# Editing a minibinder against a bacterial aldolase

Target, a bacterial 4-hydroxy-4-methyl-2-oxoglutarate aldolase: MKRLNTTDLCDDFILELKVATPIGFKDYGNRKSFYGKIVTLKVLENNPLIRKTLSEPGHGKVLVVDGSNSYRCALMGDNIAKLALKNGWEGVIIYGAIRDSVEIGKLDIGVKATHLIPIKSGKEELGEKNISLHFAGIEFIPDQYVYCDEDGIVVSRRNYG

Starting minibinder, 63 residues: SRPSVFTPEEAEATKAEIRALLRANGVNFSDEQIDELFETYDEWYDNDDLTPKEFVEIFLFFQ

Predicted structure:
Amino acid sequence: MKRLNTTDLCDDFILELKVATPIGFKDYGNRKSFYGKIVTLKVLENNPLIRKTLSEPGHGKVLVVDGSNSYRCALMGDNIAKLALKNGWEGVIIYGAIRDSVEIGKLDIGVKATHLIPIKSGKEELGEKNISLHFAGIEFIPDQYVYCDEDGIVVSRRNYG
Amino acid sequence: SRPSVFTPEEAEATKAEIRALLRANGVNFSDEQIDELFETYDEWYDNDDLTPKEFVEIFLFFQ
Repeated sequence: MKRLNTTDLCDDFILELKVATPIGFKDYGNRKSFYGKIVTLKVLENNPLIRKTLSEPGHGKVLVVDGSNSYRCALMGDNIAKLALKNGWEGVIIYGAIRDSVEIGKLDIGVKATHLIPIKSGKEELGEKNISLHFAGIEFIPDQYVYCDEDGIVVSRRNYG
Repeated sequence: SRPSVFTPEEAEATKAEIRALLRANGVNFSDEQIDELFETYDEWYDNDDLTPKEFVEIFLFFQ
């Protein structure tokens, strides 16, 4: 897969892009540059929908999770990240916490999250799927495209791949 | 090590399922290898509710 730099995309297509405000996302996966079709979840402190979604074929897709930036527990650890990689997901963006950062850092998958917490999430299956998400000053809309690298996160209706 | 979340009966049924999934993919583990793999699965299930199928597919993928 060819790398698409967010800086080049902004230089070439600025009128088509929405650029995320830098609210503290860090790269935890070994794949620092990734992009794909947006799939969305909104959950609070539970991860069954995340697991179930990442169990689906994910080639060309990025899962975007609005976890409300909770500091109480992690929504994903190394097991779920391995599941996503096995199923071909390009990456996962979590507005919230993850854990097992050393192990996740060994995986060839994109993982952006706002922080780390070592406590696992709850097991109740609660949340909303396929809705527009609002964080970092932009919208993440299902079936649009997200582009990520070391310099940031941008969203567009257009597939530049 | 932490306690298993499975009863002895559930553990044996799960080991049999893991063995069958592995055999369907051409992998024949000893009882000791199945016991060790089940310990890992027990943790993954306790943490993330992964099914035996999901676990075996991940295990084979990372071999």

The site combined a nonpolar patch, formed by target Ile80, Leu83, Leu85 and Leu107, with many positive charges. Target Arg51, Lys82 and Lys86 lay on helices, as did the polar Ser55 and Asn79, while Lys120 and Lys123 lay in a loop region. The starting binder met this surface mainly with the end of helix 2, the following loop and helix 3.

None of these binders was made or assayed; all structures and binding effects are predictions. Each design was built from, and compared with, the incumbent, meaning the best design up to that point.

## Design 1: D49G + L50F

Both edits fell in the binder loop, where Asp49 had formed a salt bridge with target Lys123 and Leu50 had rested against target Arg51. Predicted binding was improved, and this design became the incumbent. Gly49 gave up the salt bridge and only grazed Arg51, but Phe50 reached target Asn79, Ile80 and Leu83 as well as Arg51. The ring probably covered more nonpolar surface, and glycine may have eased the turn, although their contributions were not separated.

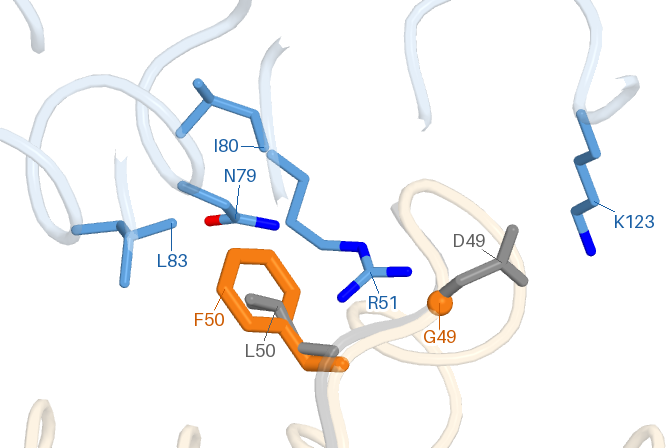
D49G + L50F, with old side chains in gray, new ones in orange, and target Arg51, Asn79, Ile80, Leu83 and Lys123 in blue. Only one of the repeated predictions is pictured each time, with dashes for its possible hydrogen bonds; the text goes by what most predictions agree on, which may be fewer bonds.

## Design 2: W44N + D46R

In binder helix 2, Trp44 had hydrogen-bonded to target Asn79 and lain against it and Lys82, while Asp46 had paired with target Lys120 and Lys123. The calculation disfavored the combination. Asn44 made only a backbone hydrogen bond to Asn79, and Arg46 found no lasting partner. Some neighboring contacts appeared, but others vanished, including the salt bridge from binder Glu54 to target Arg51. Either the missing ring or a positive charge beside the lysines could have been responsible.

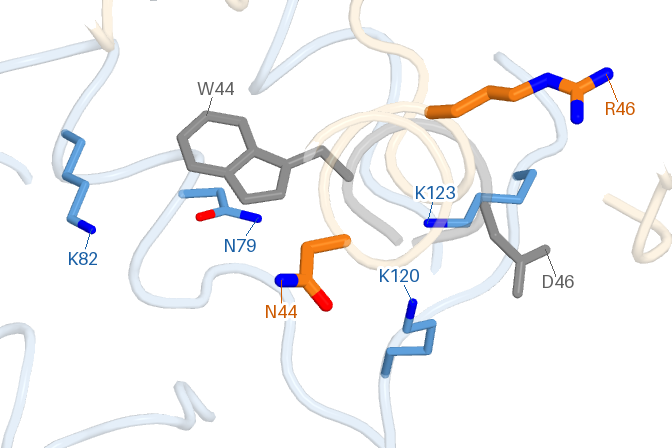
W44N + D46R, shown with target Asn79, Lys82, Lys120 and Lys123.

## Design 3: F62H

Phe62, in binder helix 3, had nestled against target Lys82, Leu85 and Leu107. Histidine here was expected to reduce affinity, so the incumbent stood. His62 still touched Lys82 and Leu85 and added a hydrogen bond to the Lys82 backbone, but it missed Leu107. Binder Glu57 also lost its salt bridge to target Lys86. A smaller, more polar ring was probably a poorer match for the leucines.

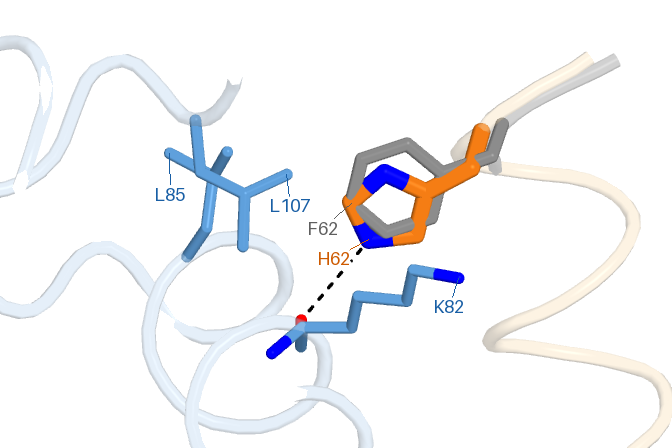
F62H beside target Lys82, Leu85 and Leu107.

## Design 4: N47D

The binder's Asn47, in helix 2, had made a hydrogen bond to target Lys120. Aspartate was favored by the calculation and was carried forward. Asp47 formed salt bridges with target Arg99 and Lys120, plus a backbone hydrogen bond to Lys123. Because aspartate is nearly the same shape as asparagine, the gain most likely came from placing a negative charge among these basic loop residues.

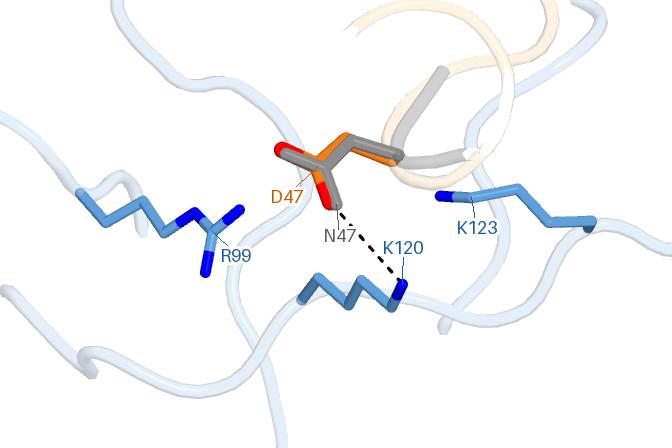
N47D with target Arg99, Lys120 and Lys123.

## Design 5: E57D

Glu57 of binder helix 3 had formed a salt bridge with target Lys86. With aspartate, predicted binding was essentially unchanged, and the incumbent kept glutamate. Shorter by one methylene, Asp57 scarcely reached the lysine. That bridge apparently contributed little, as is common for ion pairs that must compete with water.

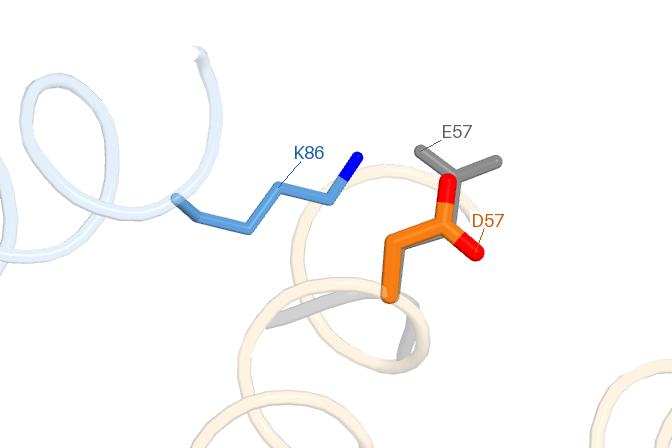
E57D next to target Lys86.

## Design 6: F50E

The binder's loop residue Phe50 had lain against target Arg51, Asn79, Ile80 and Leu83. Predicted binding was greatly reduced by glutamate, and the edit was dropped. Glu50 only brushed Arg51, Asn79 and Ile80, and no longer met Leu83. Despite the nearby arginine, this spot seemed to call for nonpolar bulk, and a carboxylate is costly to remove from water.

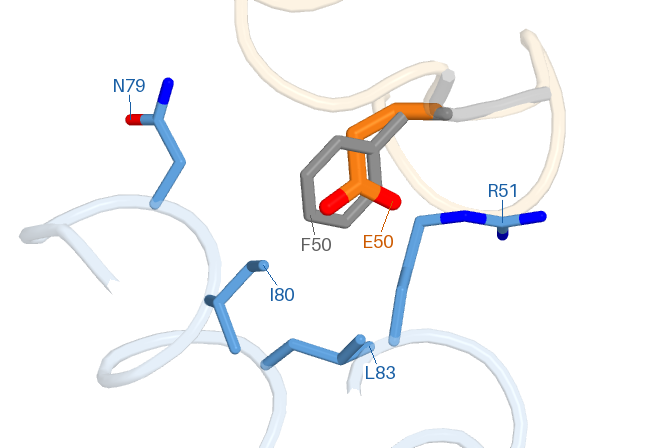
F50E among target Arg51, Asn79, Ile80 and Leu83.

## Design 7: F50Y

This edit added a hydroxyl to binder Phe50, the ring that had spanned target Arg51, Asn79, Ile80 and Leu83. It was strongly disfavored by the calculation. Tyr50 hydrogen-bonded to the Asn79 backbone but lost the ring's packing, and the links from binder Glu54 to target Ser55 and from binder Glu57 to target Lys86 disappeared. Accommodating the hydroxyl may have pushed the ring out of place and disturbed helix 3.

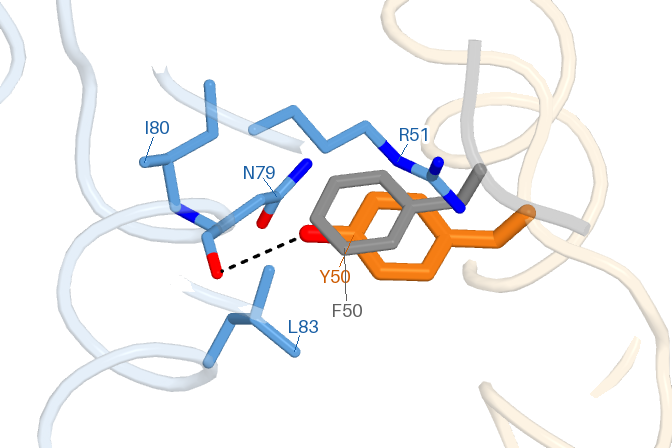
F50Y, shown with target Arg51, Asn79, Ile80 and Leu83.

## Design 8: F62W

Tryptophan replaced binder Phe62, which had contacted target Lys82, Leu85 and Leu107. Predicted binding was reduced, and phenylalanine stayed. Trp62 touched the same residues, while binder Trp44 lost its hydrogen bond to target Asn79. The local contacts did not explain the result, though the larger ring might have shifted how the binder sat.

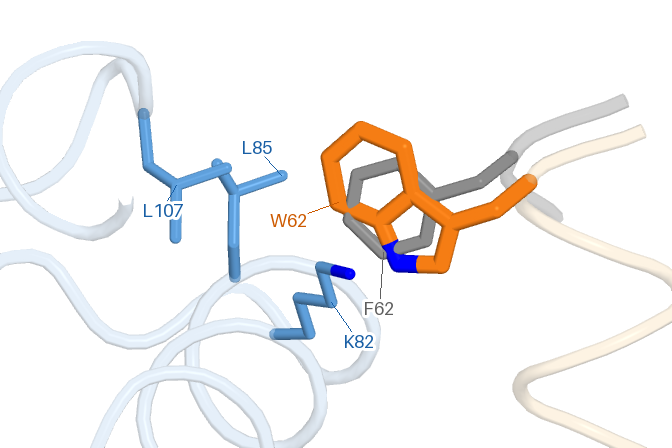
F62W with target Lys82, Leu85 and Leu107.

## Design 9: I58V

In the incumbent, Ile58 of binder helix 3 had leaned on target Leu83. The change to valine was expected to enhance affinity, and it joined the incumbent. Val58 touched target Lys82 as well as Leu83, and binder Asp48 regained a hydrogen bond to target Asn79 that had been lost in design 1. Trimming one carbon may have let the helix settle more snugly while keeping a nonpolar contact.

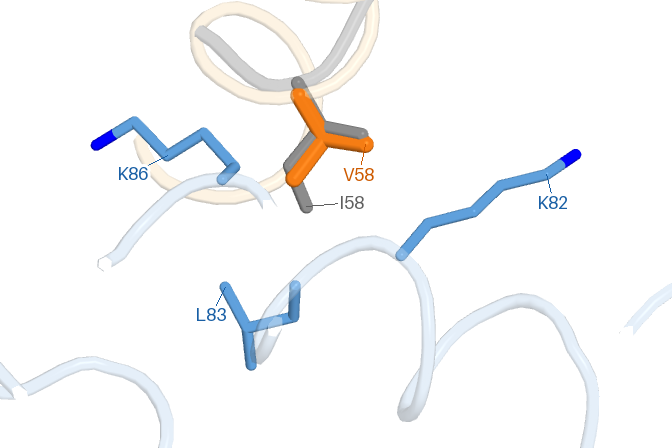
I58V beside target Lys82, Leu83 and Lys86.

## Design 10: F62K

Binder Phe62, still set against target Lys82, Leu85 and Leu107, was changed to lysine. The calculation disfavored this design. Lys62 held no consistent contact with the target, although binder Phe61 picked up Leu85. A flexible cation was probably unsuited both to the leucines and to the like charge of Lys82.

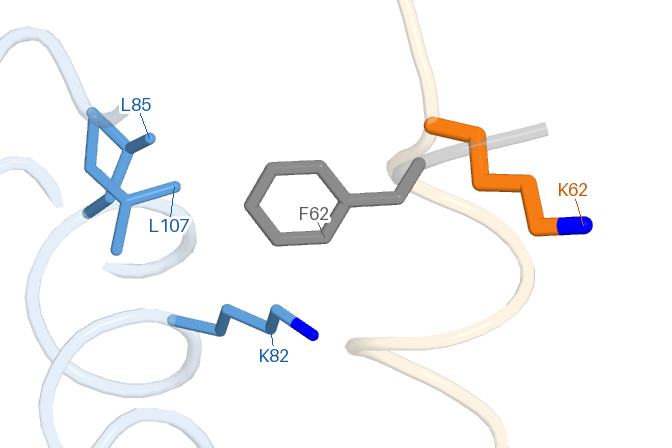
F62K, shown with target Lys82, Leu85 and Leu107.

## Design 11: Y45F

Tyr45, in binder helix 2, had engaged target Lys123 through a backbone hydrogen bond. Removing its hydroxyl was expected to reduce affinity sharply, so tyrosine was retained. Phe45 had no persistent target partner. Binder Asp46 also lost its salt bridge and backbone hydrogen bond to target Lys120, and binder Asp47 its bridge to target Arg99. The hydroxyl may have helped position this acidic stretch, but the contacts did not show how.

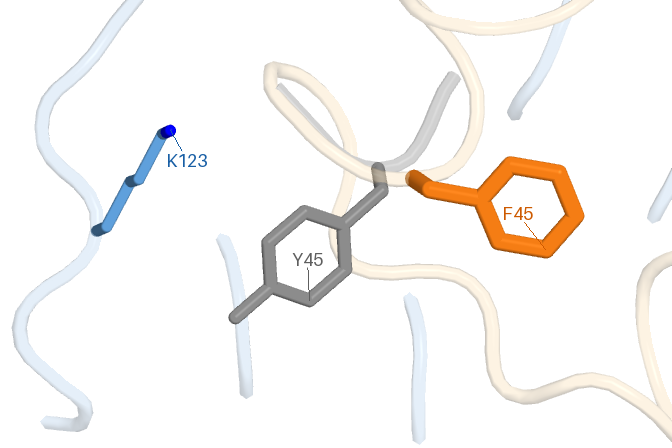
Y45F near target Lys123.

## Design 12: F50E

Glutamate again replaced binder Phe50, now alongside Val58, where the ring had still covered target Arg51, Asn79, Ile80 and Leu83. The calculation strongly disfavored it here too. Glu50 rested on Arg51 alone, and binder Trp44 lost its hydrogen bond to Asn79. Binder Arg2 was no longer close to the like charge of target Lys120, but any relief was apparently outweighed by the lost nonpolar packing.

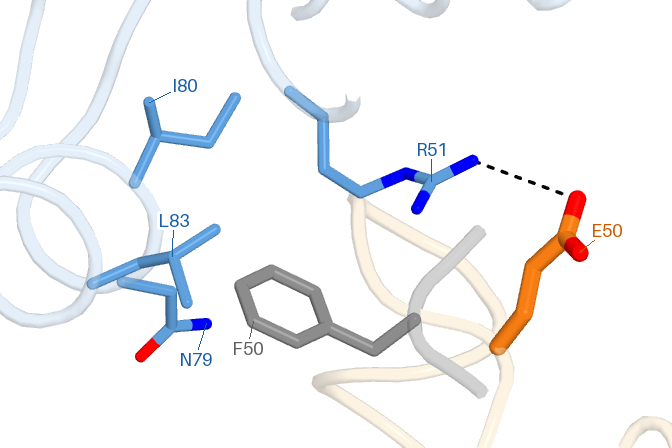
F50E with target Arg51, Asn79, Ile80 and Leu83.

## Design 13: V58L

Binder Val58 had sat against target Lys82 and Leu83. With leucine, predicted binding was much reduced, and valine remained. Leu58 kept those contacts and added target Lys86, yet binder Asp48 lost its hydrogen bond to target Asn79, and binder Phe62 parted from target Leu107. Leucine branches farther from the backbone than valine or isoleucine and may have wedged the surfaces apart, gaining local contact at a cost elsewhere.

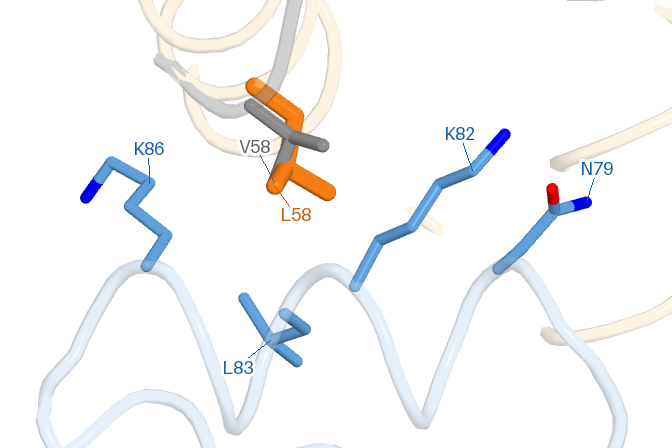
V58L among target Asn79, Lys82, Leu83 and Lys86.

## Design 14: E57D

Binder Glu57, paired with target Lys86, was shortened to aspartate in the incumbent that now carried Val58. The calculation showed no clear preference, and the edit was not kept. Asp57 again made only glancing contact with Lys86, supporting the inference that this salt bridge was dispensable.

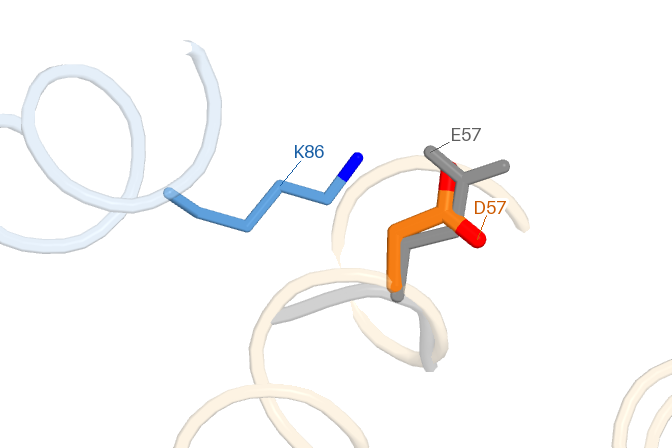
E57D, shown with target Lys86.

## Design 15: E54W

Glu54, in binder helix 3, had formed a salt bridge with target Arg51 and a hydrogen bond with target Ser55. A large reduction in affinity was predicted for tryptophan, leaving the incumbent in place. Trp54 lay against Ser55 but made neither polar interaction. Aromatic bulk seemed a poor substitute for a carboxylate at this polar part of the site.

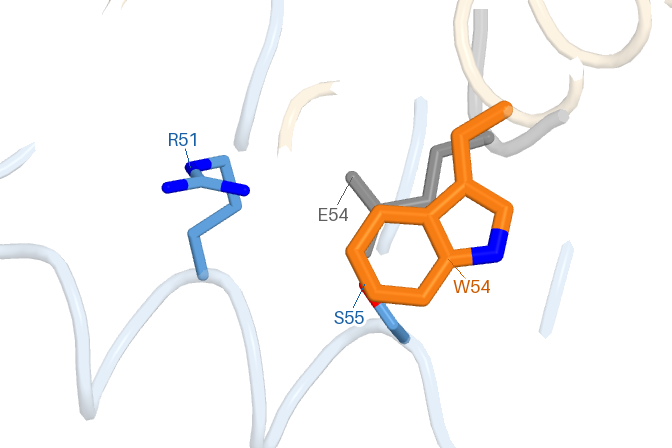
E54W beside target Arg51 and Ser55.

## Design 16: E54R

This edit reversed the charge of binder Glu54, the partner of target Arg51 and Ser55. It was heavily disfavored by the calculation and was discarded. The variant could not be placed reliably on the target, so no new contacts could be assigned. Repulsion from Arg51 in place of a salt bridge was a plausible cause.

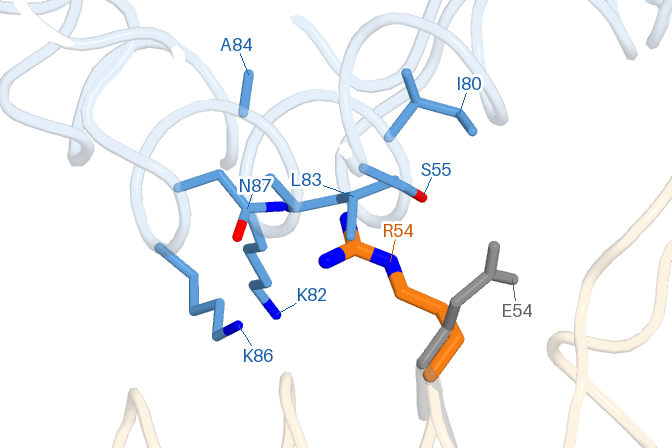
E54R overlaid on the incumbent's pose, with target residues including Ser55, Ile80, Leu83 and Lys86.

## The final design and what the target wants

The best design overall was design 9, carrying N47D + D49G + L50F + I58V: SRPSVFTPEEAEATKAEIRALLRANGVNFSDEQIDELFETYDEWYDDDGFTPKEFVEVFLFFQ

Its predicted binding was greatly improved over that of the starting binder, and its interface was modelled with confidence.

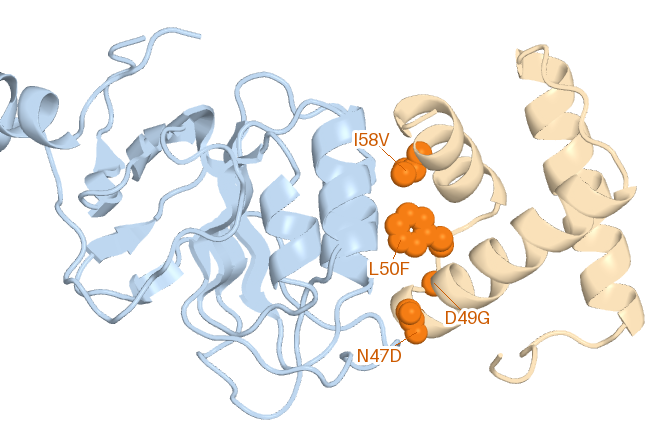
The whole final complex, with the target in pale blue, the binder in pale orange, and side chains that differ from the start as orange spheres.

The predictions favored closely fitted nonpolar side chains on the target's hydrophobic patch. Phenylalanine did best at binder position 50, over target Ile80 and Leu83, where glutamate and even tyrosine were very costly. Its neighbor Gly49 was never assessed alone. Phenylalanine was also preferred at binder position 62, against target Leu85 and Leu107, ahead of histidine, tryptophan and lysine. At binder position 58, the small valine surpassed isoleucine and far surpassed leucine.

Around that patch, the predictions favored acids facing particular basic residues: binder Asp47 toward target Arg99 and Lys120, and binder Glu54 toward target Arg51. Binder position 57 accepted either acid. Tyrosine was strongly preferred to phenylalanine at binder position 45, and Trp44 and Asp46 were worth keeping, though they were only changed together. The edits to avoid, by these predictions, were polar groups on the nonpolar patch, extra bulk at binder positions 58 and 62, loss of the Tyr45 hydroxyl or the Glu54 carboxylate, and new positive charges facing this already basic surface.